Client: An arginine sits beside a lysine on one of the target's helices, with two methionines a turn further along. That is the site I'm asking about, on a Fido domain-containing protein from Gammaproteobacteria.

The target sequence is: MAEIVDAVNYLSVDDLIAINQRLIEEQTPDEPVGVLNPTNLSSSQARPSMVKYYAQTDDMFVLAAALIESLIQNHPFANANKRTAMMAGAIFLLLNGYELTAPGEEVVEIAVGIARKEYSVGELEAWLCQWSRAYDARQLCNVEDMTTVMGRFSIKLNP

The starting minibinder, 65 residues long, is: QDKLIEVEVLGETEEVPESIYDAVRKALKNAKSDEEKKRVRAAIGLIYLAYALKKLNEKDDDDDN

Predicted starting complex, target first:
């Protein structure tokens, strides 16, 4: 008997909150951590699965782009929405067999450009494809480990 | 002294504190299995991405309200 299972690994609302909190705590600890708009956050979290359903696609760059663009434009967090979006997109890709390898200047430019509506979601999809490599770490990674590593790294940058 | 050194980060040369580079090298050296190496490499990539994302704060283009 065939078993139909959604093979995409999605980030939960709690995963997104943890990513946002970790980035703020490590980089800008004087900024408030919090969800500014819970409805927008739930909507953004749901975007990849909705896009998969309506577009009938397993293209991870399409799904990651939907997540990133939605988080940046819907502004669900009080702070660090661009940073959270890019990190969440990278973690989403990693959980689904790809590693984002873009240079830092490219990451800054695409995040700002999406926020300013200078790039379309389709251009973001192509950008993600251009800068990602196949990297199957799905069995060995989880979101909690990734957010913990981010925290340790940031602390050591400010002795 | 925490000097900046150039390293390859996410497919590009970046300036990274030497202490961070040394910690990354040590983690890779200590990984014993192919599976540990994959996990360590994935974590290192995210560390470098987080460091790159600090540039958003420095350029005054952070999305703070």
């Amino acid at each position: 008997m065939a078993e139909i299972v959604d093979a995409v690994n999605y980030l939960s609302v709690d995963d997104l909150i943890a990513i946002n909190q970790r980035l703020i705590e490590e980089q800008t600890p004087d900024e408030p951590v919090g969800v500014l708009n819970p409805t927008n956050l739930s909507s953004s979290q749901a975007r990849p699965s909705m896009v998969k359903y309506y577009a009938q696609t397993d293209d991870m760059f399409v799904l990651a782009a939907a997540l990133i663009e939605s988080l940046i434009q819907n502004h669900p967090f009080a702070n660090a929405n661009k940073r959270t979006a890019m990190m969440a997109g990278a973690i989403f890709l990693l959980l689904n067999g790809y590693e984002l390898t873009a240079p830092g200047e490219e990451v800054v430019e695409i995040a700002v450009g999406i926020a300013r509506k200078e790039y379309s979601v389709g251009e973001l999809e192509a950008w993600l494809c251009q800068w990602s490599r196949a990297y199957d770490a799905r069995q060995l990674c989880n979101v909690e480990d990734m957010t913990t590593v981010m925290g340790r790294f940031s602390i050591k940058l400010n002795p | 002294q925490d000097k900046l050194i150039e390293v390859e980060v996410l497919g590009e040369t970046e300036e990274v504190p030497e202490s961070i580079y040394d910690a990354v090298r040590k983690a890779l050296k200590n990984a014993k299995s192919d599976e540990e190496k994959k996990r360590v490499r994935a974590a290192i990539g995210l560390i470098y991405l987080a460091y790159a994302l600090k540039k958003l704060n420095e350029k005054d283009d952070d999305d703070d309200n």

How do they meet?

Consultant: Structures and outcomes here are computed, not measured, with effects on binding read from predicted complexes. The binder's second helix lies across that arginine, target R83, and along a largely nonpolar surface that includes target M87, I91, L94 and V149. Each variant is compared with the template, meaning the best design so far.

Client: What does E35→D do, in the binder's second helix?

Consultant: It is about as likely to bind, by the model, so the template stays. The binder shifts its position, but the shorter aspartate rests against target L140 just as glutamate does, and the negative charge is preserved.

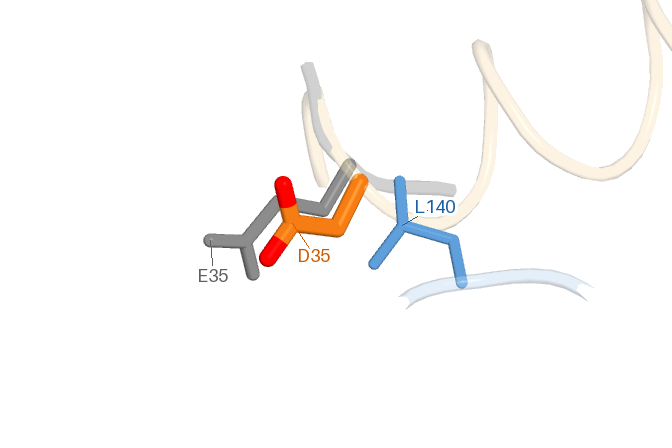
E35→D near target L140, with the old side chain gray, the new one orange and target residues blue. Here and below, any dashes link polar atoms that lie close in one sampled model; the text counts only contacts that most of the models share.

Client: And K55→F, further along that helix?

Consultant: The calculation strongly disfavors it. Lysine lies against target V108, whereas the phenylalanine variant has no reliable placement on the target. A nonpolar neighbor might seem to invite a ring, but the position may need a flexible chain with a charged tip.

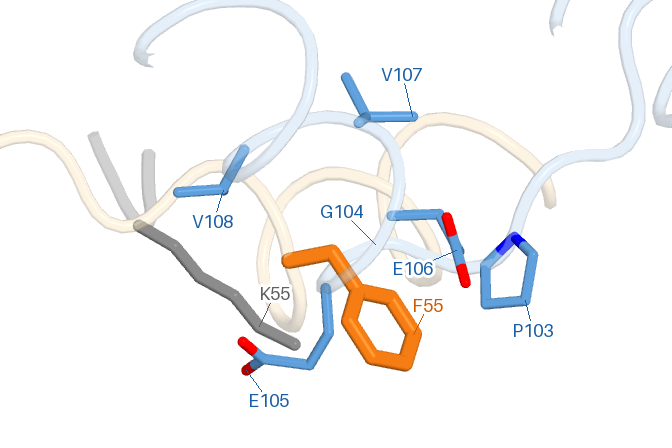
K55→F with the target stretch from P103 to V108.

Client: What about A23→E, in the first helix?

Consultant: This variant is a better predicted binder and becomes the template. Neither alanine nor glutamate holds a steady contact with the target, so local contacts don't explain the gain. The binder repositions, and its N57 now meets target T28. Meanwhile binder L10 and E12 leave target T101 and P103, and binder E14 loses its hydrogen bond to the backbone of target G104.

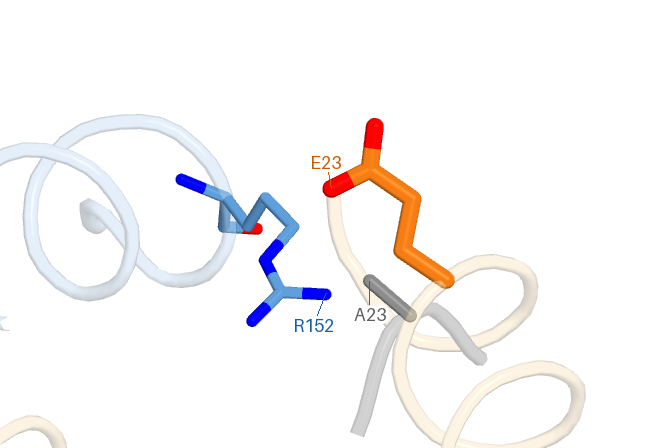
A23→E with target R152.

Client: With E23 in place, how does L56→H fare in the second helix?

Consultant: It underperforms badly in silico. Leucine nestles among target K82, R83, V108 and A111, and histidine leaves the complex uncertain. Lysine and arginine have hydrocarbon stems beneath their charges, so this pocket probably suits leucine better than a polar ring.

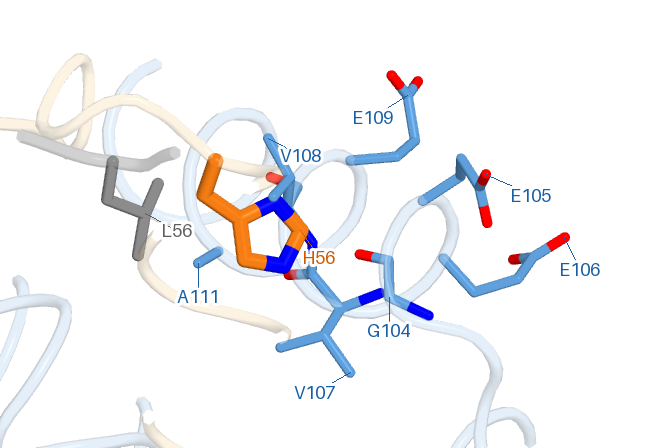
L56→H with target residues including V107, V108 and A111.

Client: Next door, what comes of K55→R?

Consultant: The calculation has no real preference, and K55 stays. Arginine keeps the contact with target V108 and also reaches target E105. One long, positive side chain can apparently stand in for the other, though the added contact brings no clear benefit.

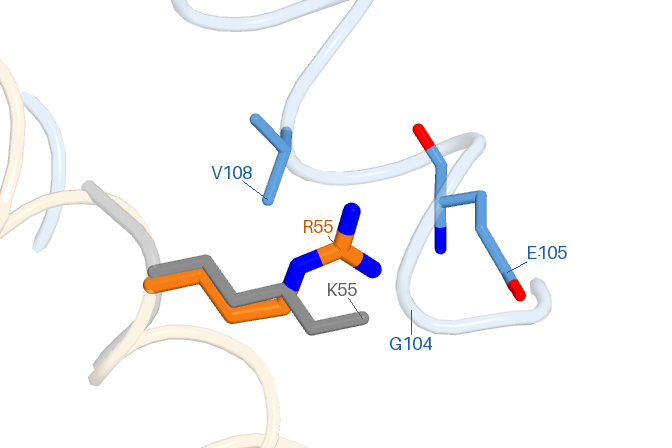
K55→R with target G104, E105 and V108.

Client: How about L56→Y?

Consultant: That variant is far less likely to bind, by the model. Leucine's packing against target K82, R83, V108 and A111 gives way to no dependable arrangement. Tyrosine offers plenty of nonpolar surface, but like histidine it is flat and carries a polar group, which may fit poorly here.

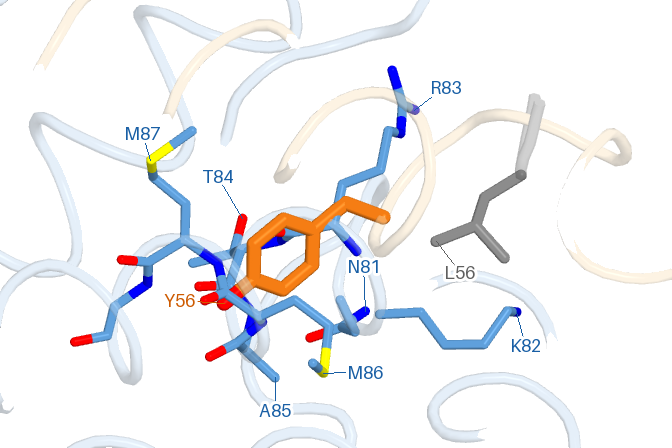
L56→Y with target residues including K82, R83, M86 and M87.

Client: And L53→D, a helical turn earlier?

Consultant: It is a much poorer predicted binder. Leucine sits against target R83, M86 and M87, and with aspartate the model cannot place the binder convincingly. An acid could in principle pair with the arginine, but losing leucine's fit against the methionines likely matters more.

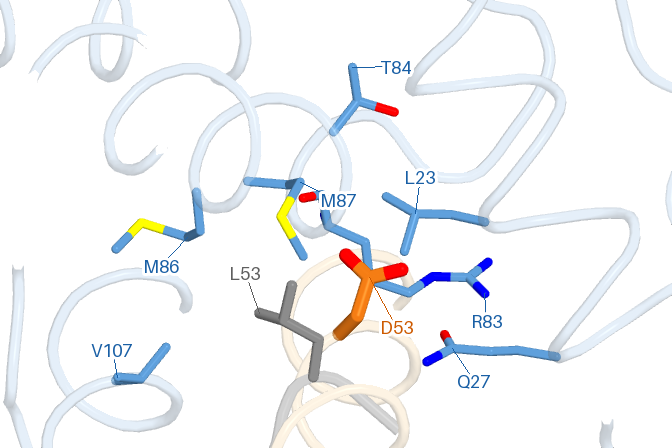
L53→D with target residues including R83, M86 and M87.

Client: What does A27→M do in the first helix?

Consultant: It performs about the same in silico and isn't carried forward. Alanine only grazes target F153, while the longer methionine packs against it. Methionine is a natural partner for an aromatic ring, yet covering this one seems to add little.

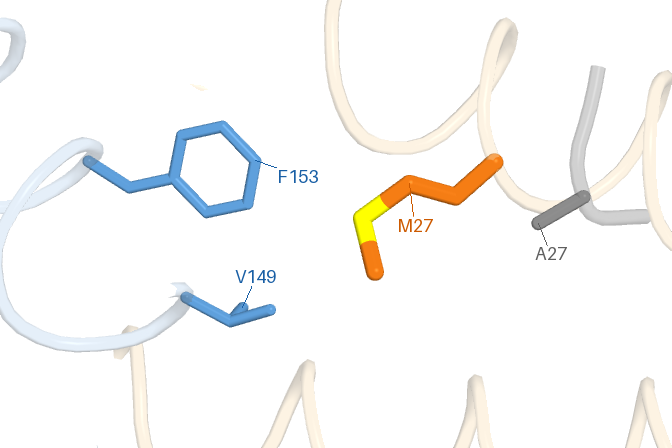
A27→M with target V149 and F153.

Client: Back in the second helix, what about K54→S?

Consultant: Predicted binding is essentially unchanged, so the template keeps lysine. Serine still touches target Q27 and L157, suggesting that neither length nor charge is essential here. Elsewhere, binder K38 replaces binder R39 against target L140, and binder N57 stops packing against target T28 and R83.

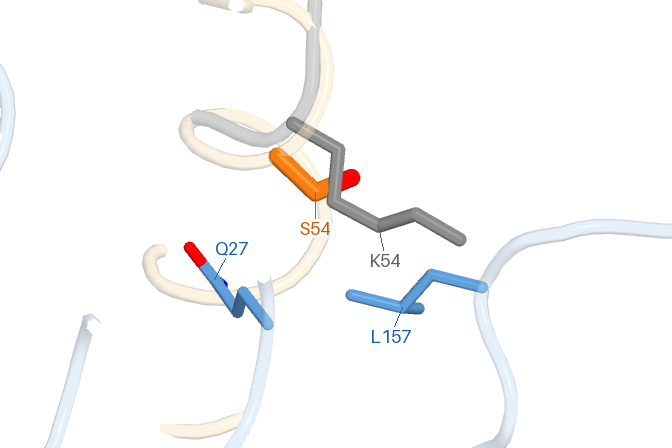
K54→S with target Q27 and L157.

Client: How does A42→F fare, in the same helix?

Consultant: It is heavily disfavored by the calculation. Alanine's methyl group rests on target L94, and the phenylalanine variant yields no trustworthy complex. My inference is that the helix passes too close to the target here to make room for a ring.

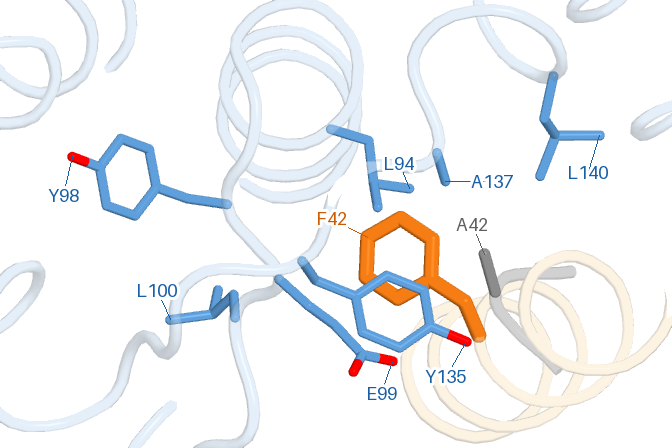
A42→F with target residues including L94, Y135 and L140.

Client: And D60→T, in the loop after that helix?

Consultant: By the model, it is much less likely to bind. In the template, D60 leans on target K82 and hydrogen-bonds to it through its own backbone. With threonine, the binding mode is unresolved. Threonine has the same backbone groups, so the cause may be the lost negative charge or a change in the loop's shape.

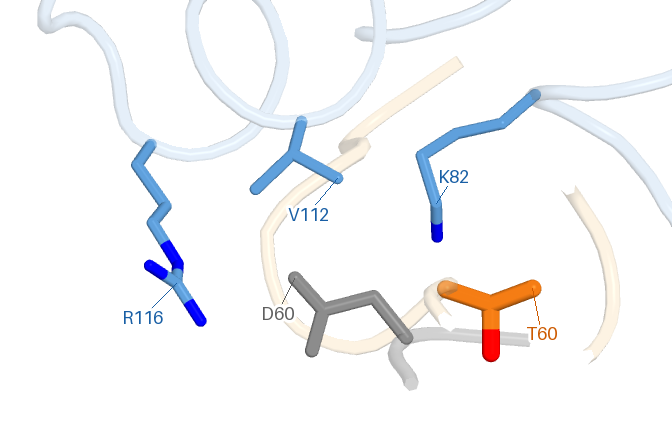
D60→T with target K82, V112 and R116.

Client: What happens with L53→I?

Consultant: It underperforms severely in silico. Leucine's contacts with target R83, M86 and M87 have no reliable counterpart, because the variant's placement is uncertain. Isoleucine is just as large and nonpolar, but it branches closer to the backbone. Taken with the aspartate result, that suggests this position depends on leucine's particular shape.

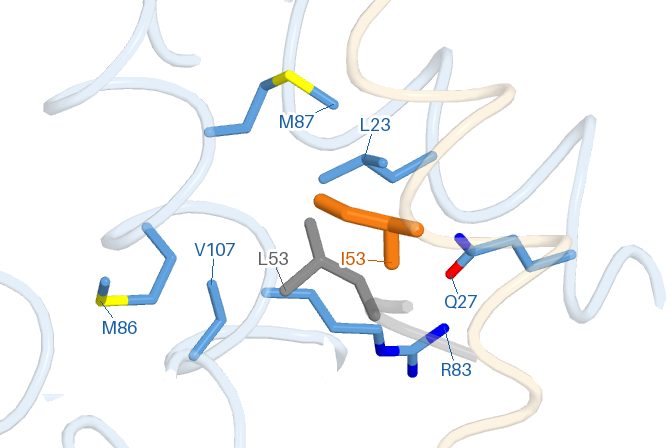
L53→I with target residues including R83, M86 and M87.

Client: And L56→R?

Consultant: This is a far poorer predicted binder. No credible complex replaces the one with leucine among target K82, R83, V108 and A111. Arginine would bring a positive charge close to positive target residues. More broadly, histidine, tyrosine and arginine all point to a preference for a compact, nonpolar side chain.

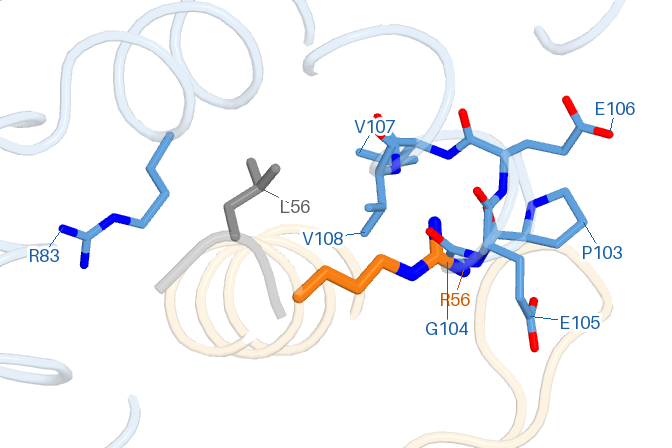
L56→R with target residues including R83, V107 and V108.

Client: What about E14→F, on the binder's second strand?

Consultant: It comes out level with the template in the calculation, and E14 stays. Glutamate has no lasting target contact in this template, and phenylalanine finds none either, although binder K38 gains one with target L140. Even a drastic change in chemistry can matter little away from the interface.

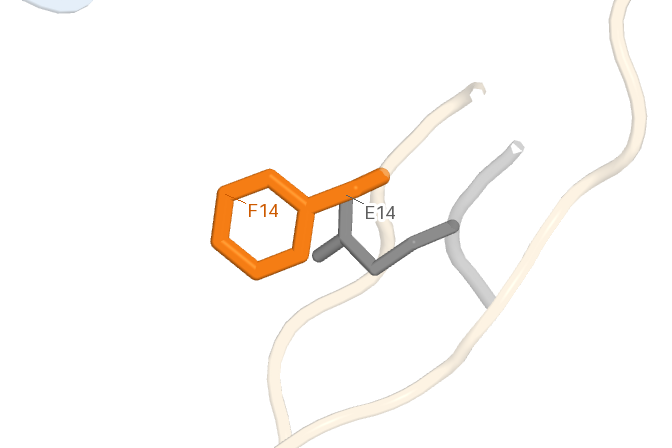
E14→F, with no target residue close enough to be drawn.

Client: How does K55→I do?

Consultant: The model makes it far less likely to bind. Lysine's contact with target V108 gives way to an uncertain complex. Since arginine is tolerated while phenylalanine and isoleucine are not, the position appears to want a long, positive side chain, perhaps because target E105 is nearby.

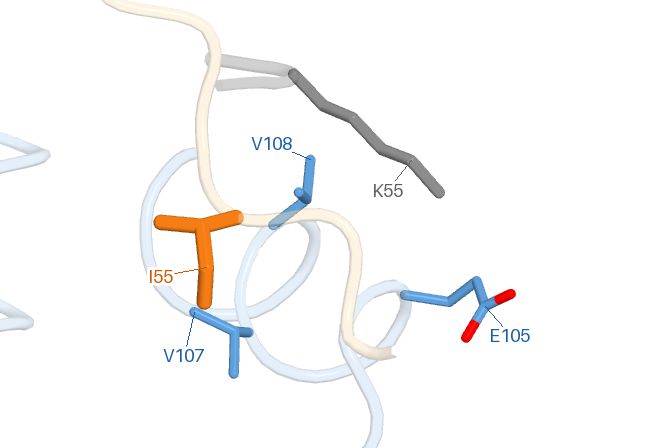
K55→I with target E105, V107 and V108.

Client: And L46→W, midway along the second helix?

Consultant: The calculation disfavors it by a wide margin. Leucine lies against target I91 and L94, and the tryptophan variant cannot be placed with confidence. Both side chains are hydrophobic, so the likely trouble is the bulk of the double ring.

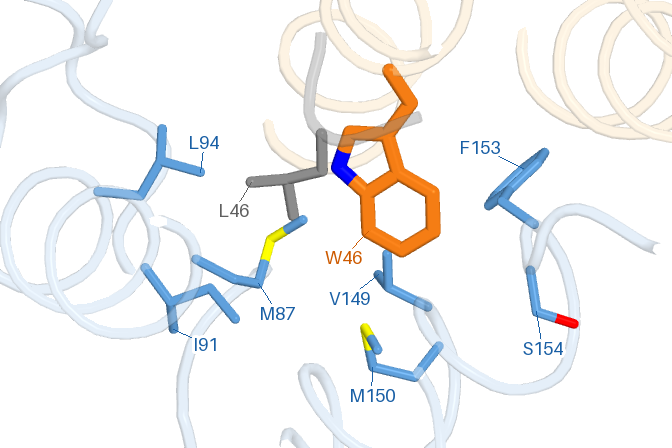
L46→W with target residues including I91, L94 and V149.

Client: What about the adjacent mutation, I47→S?

Consultant: It is neither a better nor a poorer predicted binder, so I47 remains. Isoleucine touches target F153, and the small, polar serine does too. As with binder position 27, the amount of nonpolar surface offered to that ring seems to count for little.

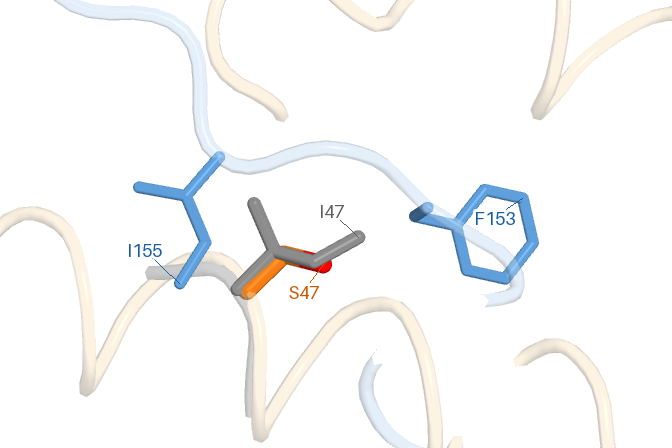
I47→S with target F153 and I155.

Client: What does A43→L do, a turn earlier?

Consultant: It outperforms the template in silico and takes its place. Alanine reaches only target V149, while leucine also meets target C141, D145, M146 and L157. It probably fills a mostly nonpolar hollow that alanine leaves open. Binder A27, K38 and R39 gain contacts with target L157, L140 and C141 respectively, although binder L56 loses touch with target A111.

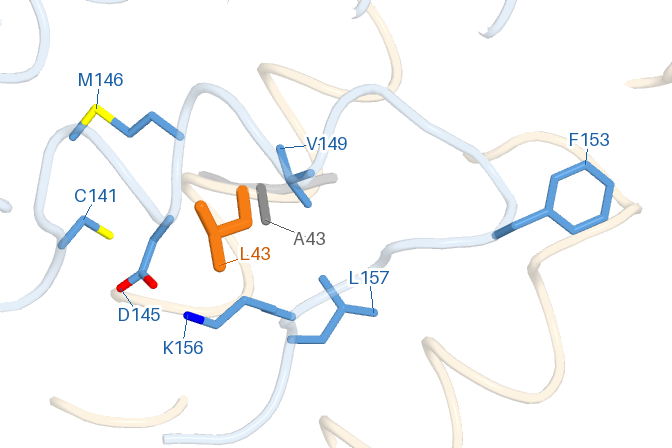
A43→L with target residues including C141, D145, M146, V149 and L157.

Client: With E23 and L43 in place, how does I20→M fare in the first helix?

Consultant: It is favored by the calculation and is kept. Isoleucine only brushes target I155, and methionine just as lightly brushes target V149, while binder L56 regains target A111. Such faint contacts hardly explain the gain, though a subtle change in how the helices sit is possible.

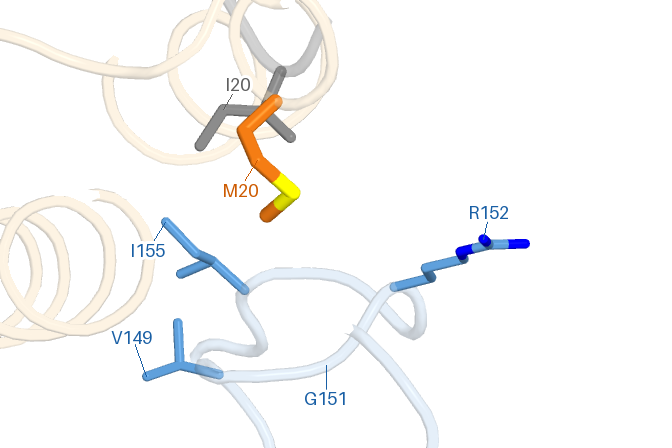
I20→M with target V149, G151, R152 and I155.

Client: Which design comes out best overall?

Consultant: The one carrying A23→E, A43→L and I20→M. It is a far better predicted binder than the starting design, and its interface is modelled with confidence.

Its sequence is: QDKLIEVEVLGETEEVPESMYDEVRKALKNAKSDEEKKRVRALIGLIYLAYALKKLNEKDDDDDN

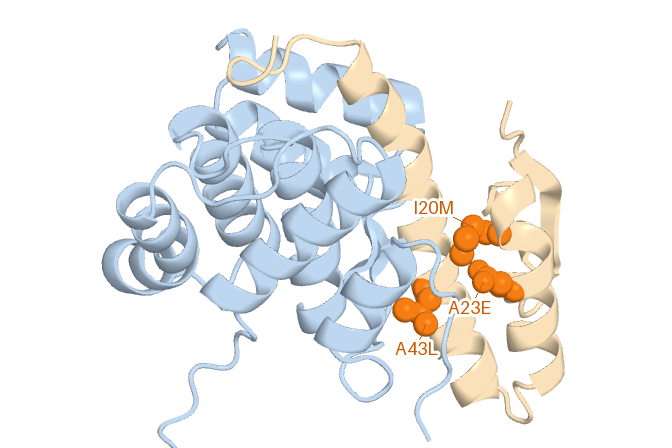
The whole final complex, with the target pale blue, the binder pale orange and the side chains that differ from the start as orange spheres.

Client: So what does this target want from a binder?

Consultant: The predictions favor a helix with closely fitted leucines along one face. Binder L53 lies on target R83, M86 and M87, and binder L56 sits among target K82, R83, V108 and A111. Binder L46 covers target I91, L94 and M146. Size has to be judged position by position: alanine suits binder position 42, against target L94, while the larger leucine is favored at 43, against target D145, M146 and V149.

Polar contacts border that face in the final model. Binder R39, R41 and E12 form salt bridges with target D145, E99 and R133 respectively, and binder N57 hydrogen-bonds to target R83, though no variant tests these individually. The calculation also prefers lysine or arginine at binder position 55, and aspartate over threonine at 60. In the first helix it favors M20 and E23 for less evident reasons, with E23 ending up against target S154. Binder positions 14, 27, 35, 47 and 54 tolerate the mutations tried without clear gain.

What the predictions advise against is a bulky ring at binder position 42 or 46, a wholly nonpolar side chain at 55, an aromatic or positive one at 56, and replacing leucine at 53, even with isoleucine.